User: A tyrosine sits amid a run of methionines and phenylalanines on one strand of my target, small ubiquitin-related modifier 2-A-like from the aphid Myzus persicae. How does my starting nanobody meet it?

Target: MADSEVDTSTSCVQPVVSLKIILKVRTPDGMFMYFKIARATPLGKLMQKYCERYILELTNVIFRFNGRRVATTDTAASLNMEDGDIIQVYHTSRLQHI

Nanobody: QVKLQQSGGGLVQPGGSLRLSCAASESVSDNTINGWYRQAPGNQRELVATIRSGAPPEYADSVKGRFTISRDNAKNTVYLQMNNLEPGDTAVYYCNLADLGDSIVAPSYWGQGTQVTVSS

Advisor: All structures and binding outcomes here are computed estimates, not measurements. Numbering runs sequentially along each chain, without an antibody scheme.

That tyrosine, target Y34, touches binder I33, A98 and A106. The binder's CDR3 loop lies alongside the strand, forming backbone hydrogen bonds with target Y34 and K36, while its framework covers target M31 and F32. CDR2 makes salt bridges to target K24 and D83.

User: The first round changes the binder by I33P and A106I. Both original residues rest against target Y34, and A106 also pairs with its backbone. What happens?

Advisor: The pair is predicted to diminish binding sharply, leaving no reliable bound structure. Proline may distort CDR1, or isoleucine may crowd the paired backbones. The starting design remains the running best.

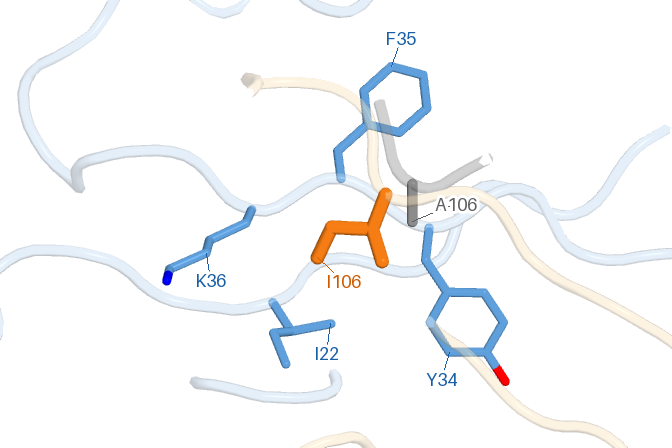
A106I beside target Y34, F35 and K36, with the old side chain gray, the new one orange and target residues blue. In every panel, a dashed line is a polar contact in that particular model; some don't hold up in repeat predictions, and the text doesn't count them.

User: What about N31E and A98W? Binder N31 grazes target K36, and A98 lies against target Y34.

Advisor: These are predicted to diminish binding. E31 gains a salt bridge to target K36 and W98 spreads over target F32, M33 and Y34, but binder A106 loses its hydrogen bond and packing with Y34. The bulky tryptophan may pry CDR3 from the strand.

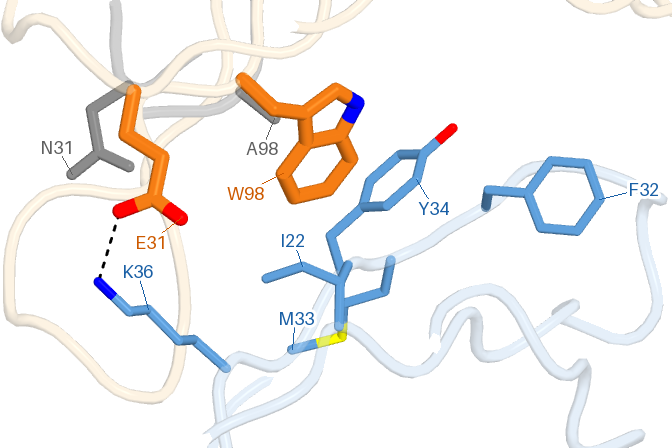
A98W and N31E with target F32, M33, Y34 and K36.

User: And R52W with L100F? R52 forms a salt bridge with target D83, while L100 touches target I22.

Advisor: Predicted binding is greatly diminished, and the nanobody cannot be placed with confidence. Losing the charge pair or fitting a ring into leucine's space could each be responsible.

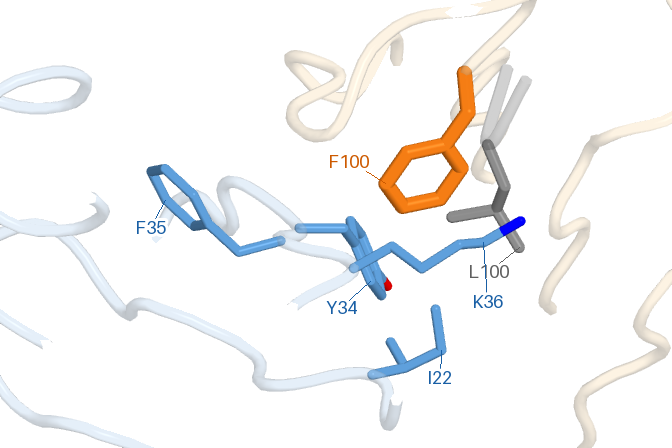
L100F near target I22, Y34 and K36.

User: Suppose R52L replaces that same partner of target D83, and V105K replaces a valine lying against target F35 and K49.

Advisor: That is predicted to diminish binding severely, with no dependable complex to inspect. Leucine cannot make the salt bridge, and the new lysine may be repelled by target K49.

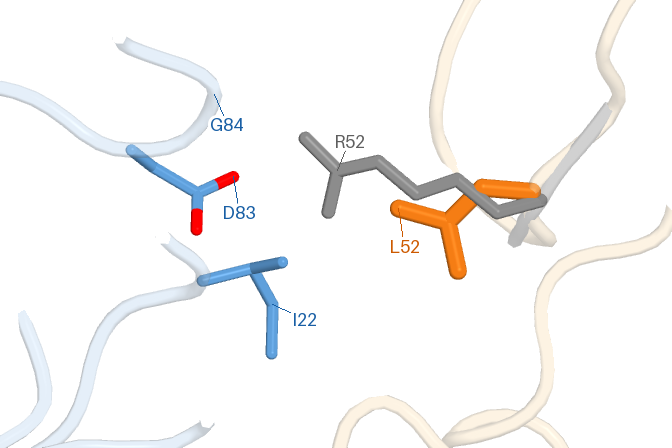
R52L laid onto the earlier design's pose, near target I22, D83 and G84.

User: How do I33T and S103F fare? I33 contacts target Y34, and S103 only brushes target K36.

Advisor: Binding is predicted to diminish steeply, and the docking becomes uncertain. Threonine may offer the tyrosine too little nonpolar surface, though its effect cannot be separated from the phenylalanine's.

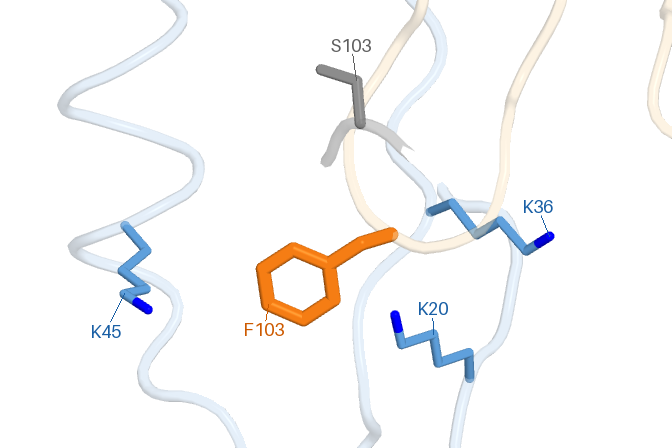
S103F overlaid on the earlier design's pose, with target K20, K36 and K45.

User: Next come G101D and A106F. G101 skims target K36, and A106 sits against target Y34 and bonds to its backbone. What is the outcome?

Advisor: The changes are predicted to diminish binding drastically, and no trustworthy arrangement emerges. A ring may not fit where alanine lets the backbones meet, and aspartate may constrain the loop.

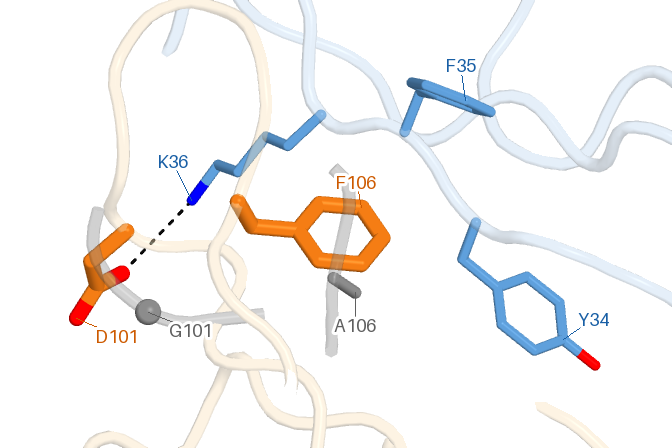
A106F and G101D with target Y34, F35 and K36.

User: What if G101T is paired with S103F? Both G101 and S103 lie at the fringe of target K36.

Advisor: This combination is predicted to diminish binding. T101 has no lasting target contact, and F103 still hardly reaches target K36. The ring seems to add little, and the loop may need glycine's flexibility. A bound structure survives, so F103 does not by itself appear to prevent docking.

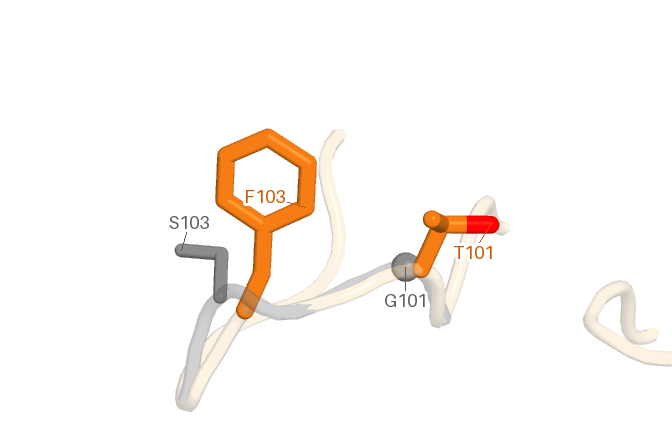
S103F and G101T, with no target residue near enough to draw.

User: And R52H with A106I, at the residues that bridge to target D83 and hydrogen-bond with target Y34?

Advisor: They are predicted to diminish binding heavily, without a credible bound structure. Histidine is shorter than arginine and mostly neutral, so it probably cannot keep the salt bridge, and bulk at 106 is again suspect.

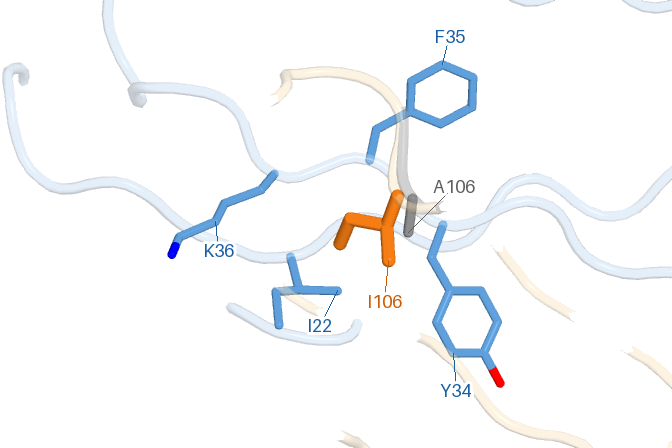
A106I among target I22, Y34, F35 and K36.

User: Consider I33A and I104R. I33 touches target Y34, while I104 lies against target I37, K45 and K49 and bonds to the backbone of K36.

Advisor: Computed binding is strongly diminished, with no settled placement. Arginine would bring positive charge between lysines, and alanine may leave the tyrosine poorly covered.

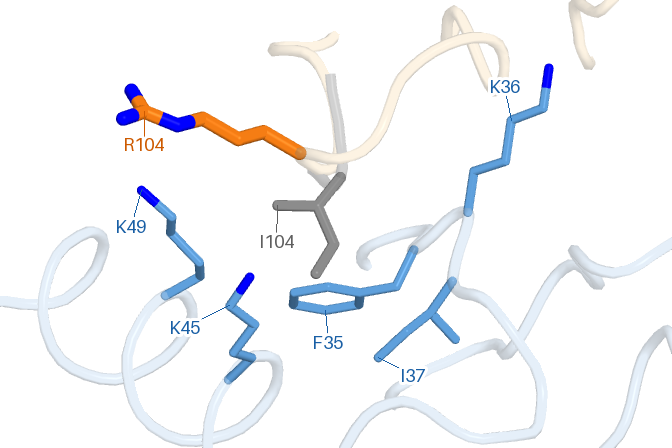
I104R laid onto the earlier design's pose, with target F35, I37, K45 and K49.

User: What of R52N and L100I, where the old residues meet target D83 and I22 respectively?

Advisor: These too are predicted to diminish binding greatly, leaving the contacts unresolved. Asparagine lacks arginine's charge and reach, and isoleucine's branching near the backbone may suit CDR3 poorly. The running best is still the starting design.

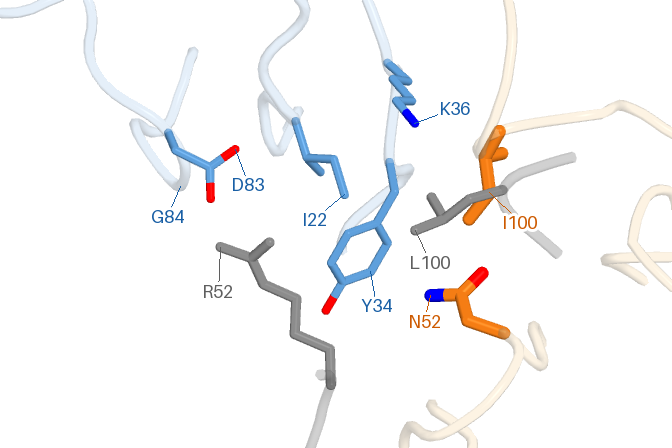
L100I and R52N with target I22, Y34 and D83.

User: Now N31D and I104F. N31 is at the edge of target K36, and I104 rests on target I37, K45 and K49.

Advisor: This pair is predicted to boost binding, and both changes enter the running best. D31 forms a salt bridge with target K36. F104 keeps the old contacts, including the backbone bond, and also reaches target F35 and L46, while binder G101 gains a backbone hydrogen bond to K36. The ring plausibly fills the groove between strand and helix better, though either change could contribute.

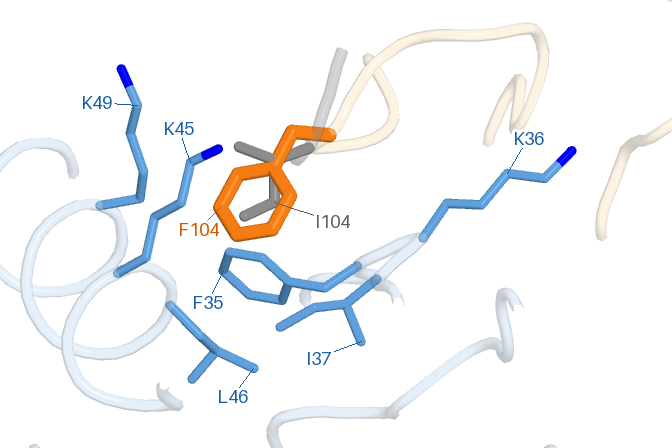
I104F among target F35, I37, K45, L46 and K49.

User: From there, what do E58I and F104L do? E58 pairs with target K24, and F104 occupies that groove.

Advisor: They are predicted to diminish binding sharply, and the complex is no longer well defined. Isoleucine cannot form the salt bridge, and leucine may underfill the groove.

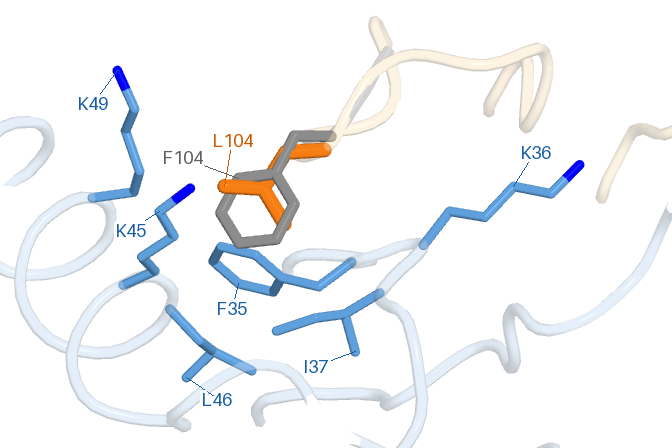
F104L with target F35, I37, L46 and K49.

User: How about I33F, at the contact with target Y34, plus F104P, at the residue bonded to target K36's backbone?

Advisor: Expected binding is greatly diminished, with no convincing fit. Proline lacks both a backbone amide hydrogen and the ring's reach, which may undo the pairing, and phenylalanine could be too large at 33.

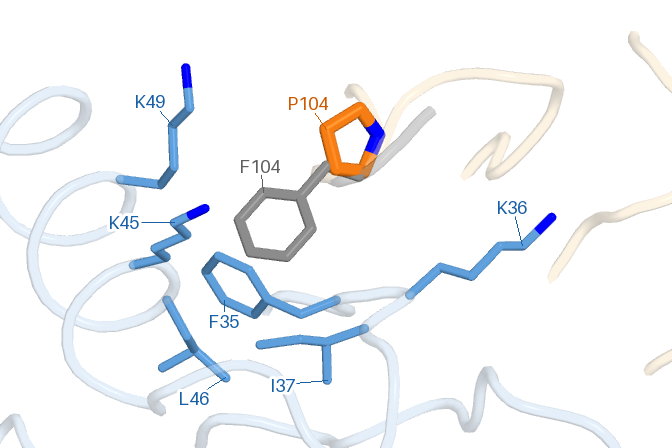
F104P beside target F35, K36, I37 and L46.

User: And I33R with N96R? I33 leans on target Y34, which N96 scarcely reaches.

Advisor: Together they are predicted to diminish binding severely. There is no reliable geometry to read, but long, charged side chains probably sit badly on this largely nonpolar patch.

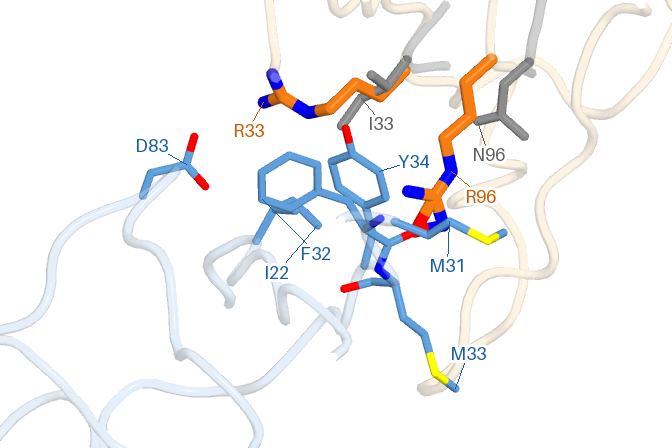
N96R and I33R near target M31, F32, M33 and Y34.

User: Take A55R and S103Q. A55 has no stable contact with the target, and S103 lightly touches target K36.

Advisor: Binding is predicted to get a boost, so both join the running best. R55 forms a salt bridge with target D83, alongside binder R52, while Q103 stays marginal. The added charge pair is the likelier cause, although no variant isolates it.

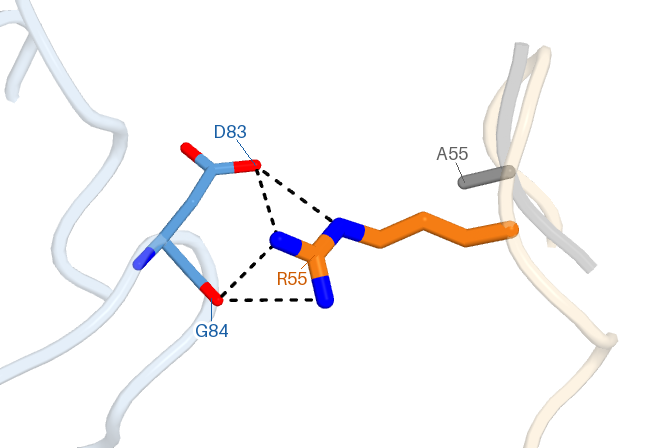
A55R near target D83 and G84.

User: What follows from R55K and L100V? R55 pairs with target D83. L100 now touches target I22 and Y34 and makes a backbone hydrogen bond to K36.

Advisor: This round is predicted to diminish binding greatly. K55 keeps the salt bridge, and V100 touches target I22 and K36, but without the Y34 contact or the hydrogen bond. That points toward valine's shorter, branched shape, without clearing the lysine.

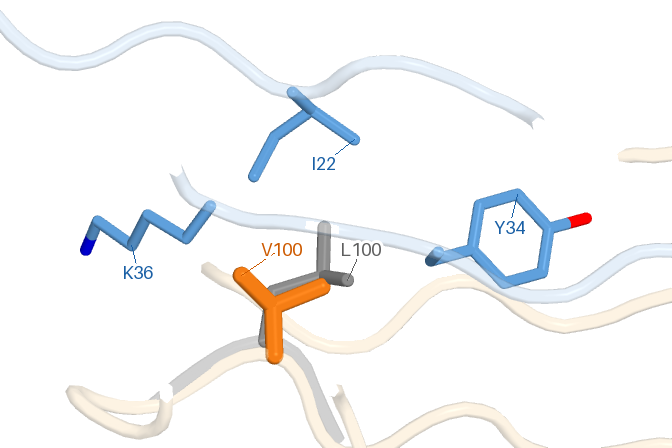
L100V with target I22, Y34 and K36.

User: What about V105L and S108Q? V105 sits against target F35 and K49, and S108 has no consistent partner.

Advisor: These are predicted to boost binding and are carried into the running best. L105 keeps valine's contacts and extends to target M33. Q108 hydrogen-bonds to the backbone of target F32 and rests against Y34. Both longer side chains seem to cover more of the strand, and their shares are unknown.

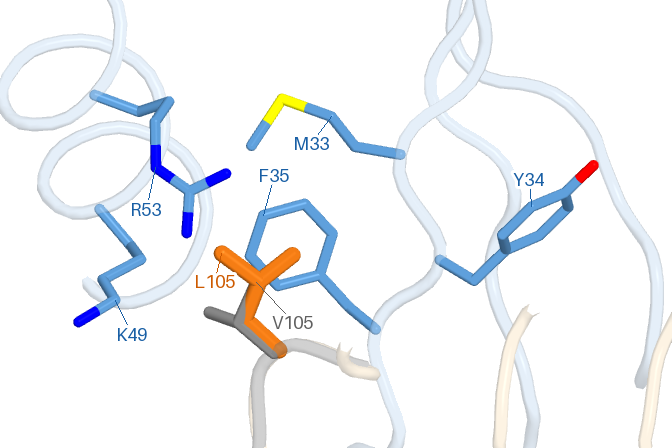
V105L among target M33, F35, K49 and R53.

User: Suppose L105V restores the valine, together with P107K. L105 touches target M33, F35 and K49, while P107 makes no steady contact.

Advisor: That is predicted to diminish binding. V105 loses target M33 and K107 finds no partner, although binder D31 regains a salt bridge to target K36 and binder R55 presses against target D83. Lost packing or the loss of proline's rigidity may outweigh those gains.

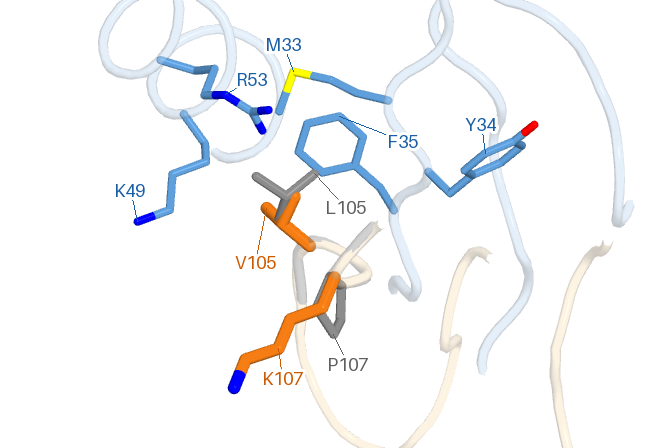
L105V and P107K with target M33, Y34, F35 and K49.

User: And R55P with F104K? R55 bridges to target D83, and F104 lies among target F35, I37, K45, L46 and K49.

Advisor: They are predicted to diminish binding steeply. P55 loses the bridge, and K104 merely grazes the strand. Binder L100 and G101 lose their hydrogen bonds to target K36, and L100 leaves target Y34. A charge in the groove probably unsettles the neighboring loop.

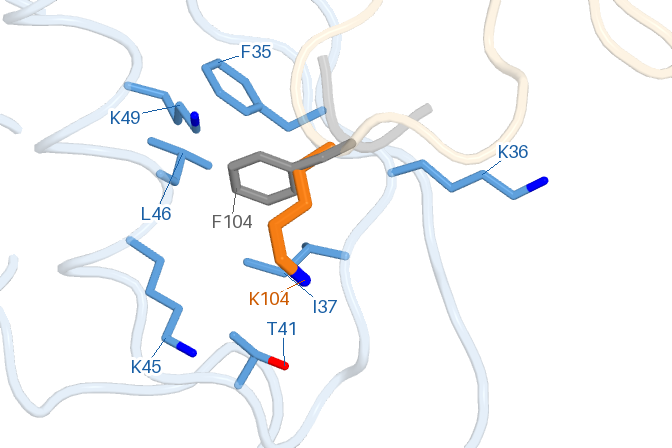
F104K with target F35, K36, I37, K45, L46 and K49.

User: Which design is best overall?

Advisor: The one carrying N31D, A55R, S103Q, I104F, V105L and S108Q. Together these are predicted to boost binding greatly over the start, with a confidently modelled interface.

Final design: QVKLQQSGGGLVQPGGSLRLSCAASESVSDDTINGWYRQAPGNQRELVATIRSGRPPEYADSVKGRFTISRDNAKNTVYLQMNNLEPGDTAVYYCNLADLGDQFLAPQYWGQGTQVTVSS

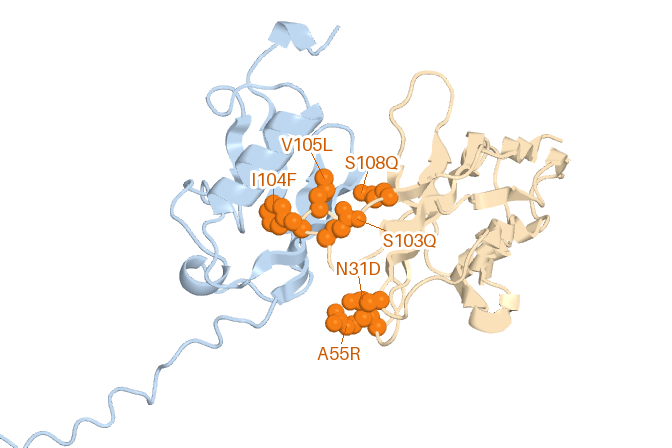
The whole final complex, with the target pale blue, the binder pale orange and side chains that differ from the start as orange spheres.

User: What does this target want from a binder?

Advisor: The predictions favor a CDR3 whose backbone pairs with target Y34 and K36 through binder positions 106 and 104. They favor phenylalanine at 104 for the groove, leucines at 100 and 105, glutamine at 108, and small residues at 98, 101 and 106. Binder I33 covers target Y34, while framework Y37, R45, L47 and W110 cover target M31 and F32.

Around that core, they favor complementary charges: binder R52 and R55 for target D83, and binder E58 for target K24. Binder D31 is less certain, since its salt bridge is absent from the final model.

Because changes come in pairs, these preferences are inferences. They argue against positive charge at 104 or 105, bulk beside the paired backbones, replacing I33 or L100, and giving up the CDR2 salt bridges.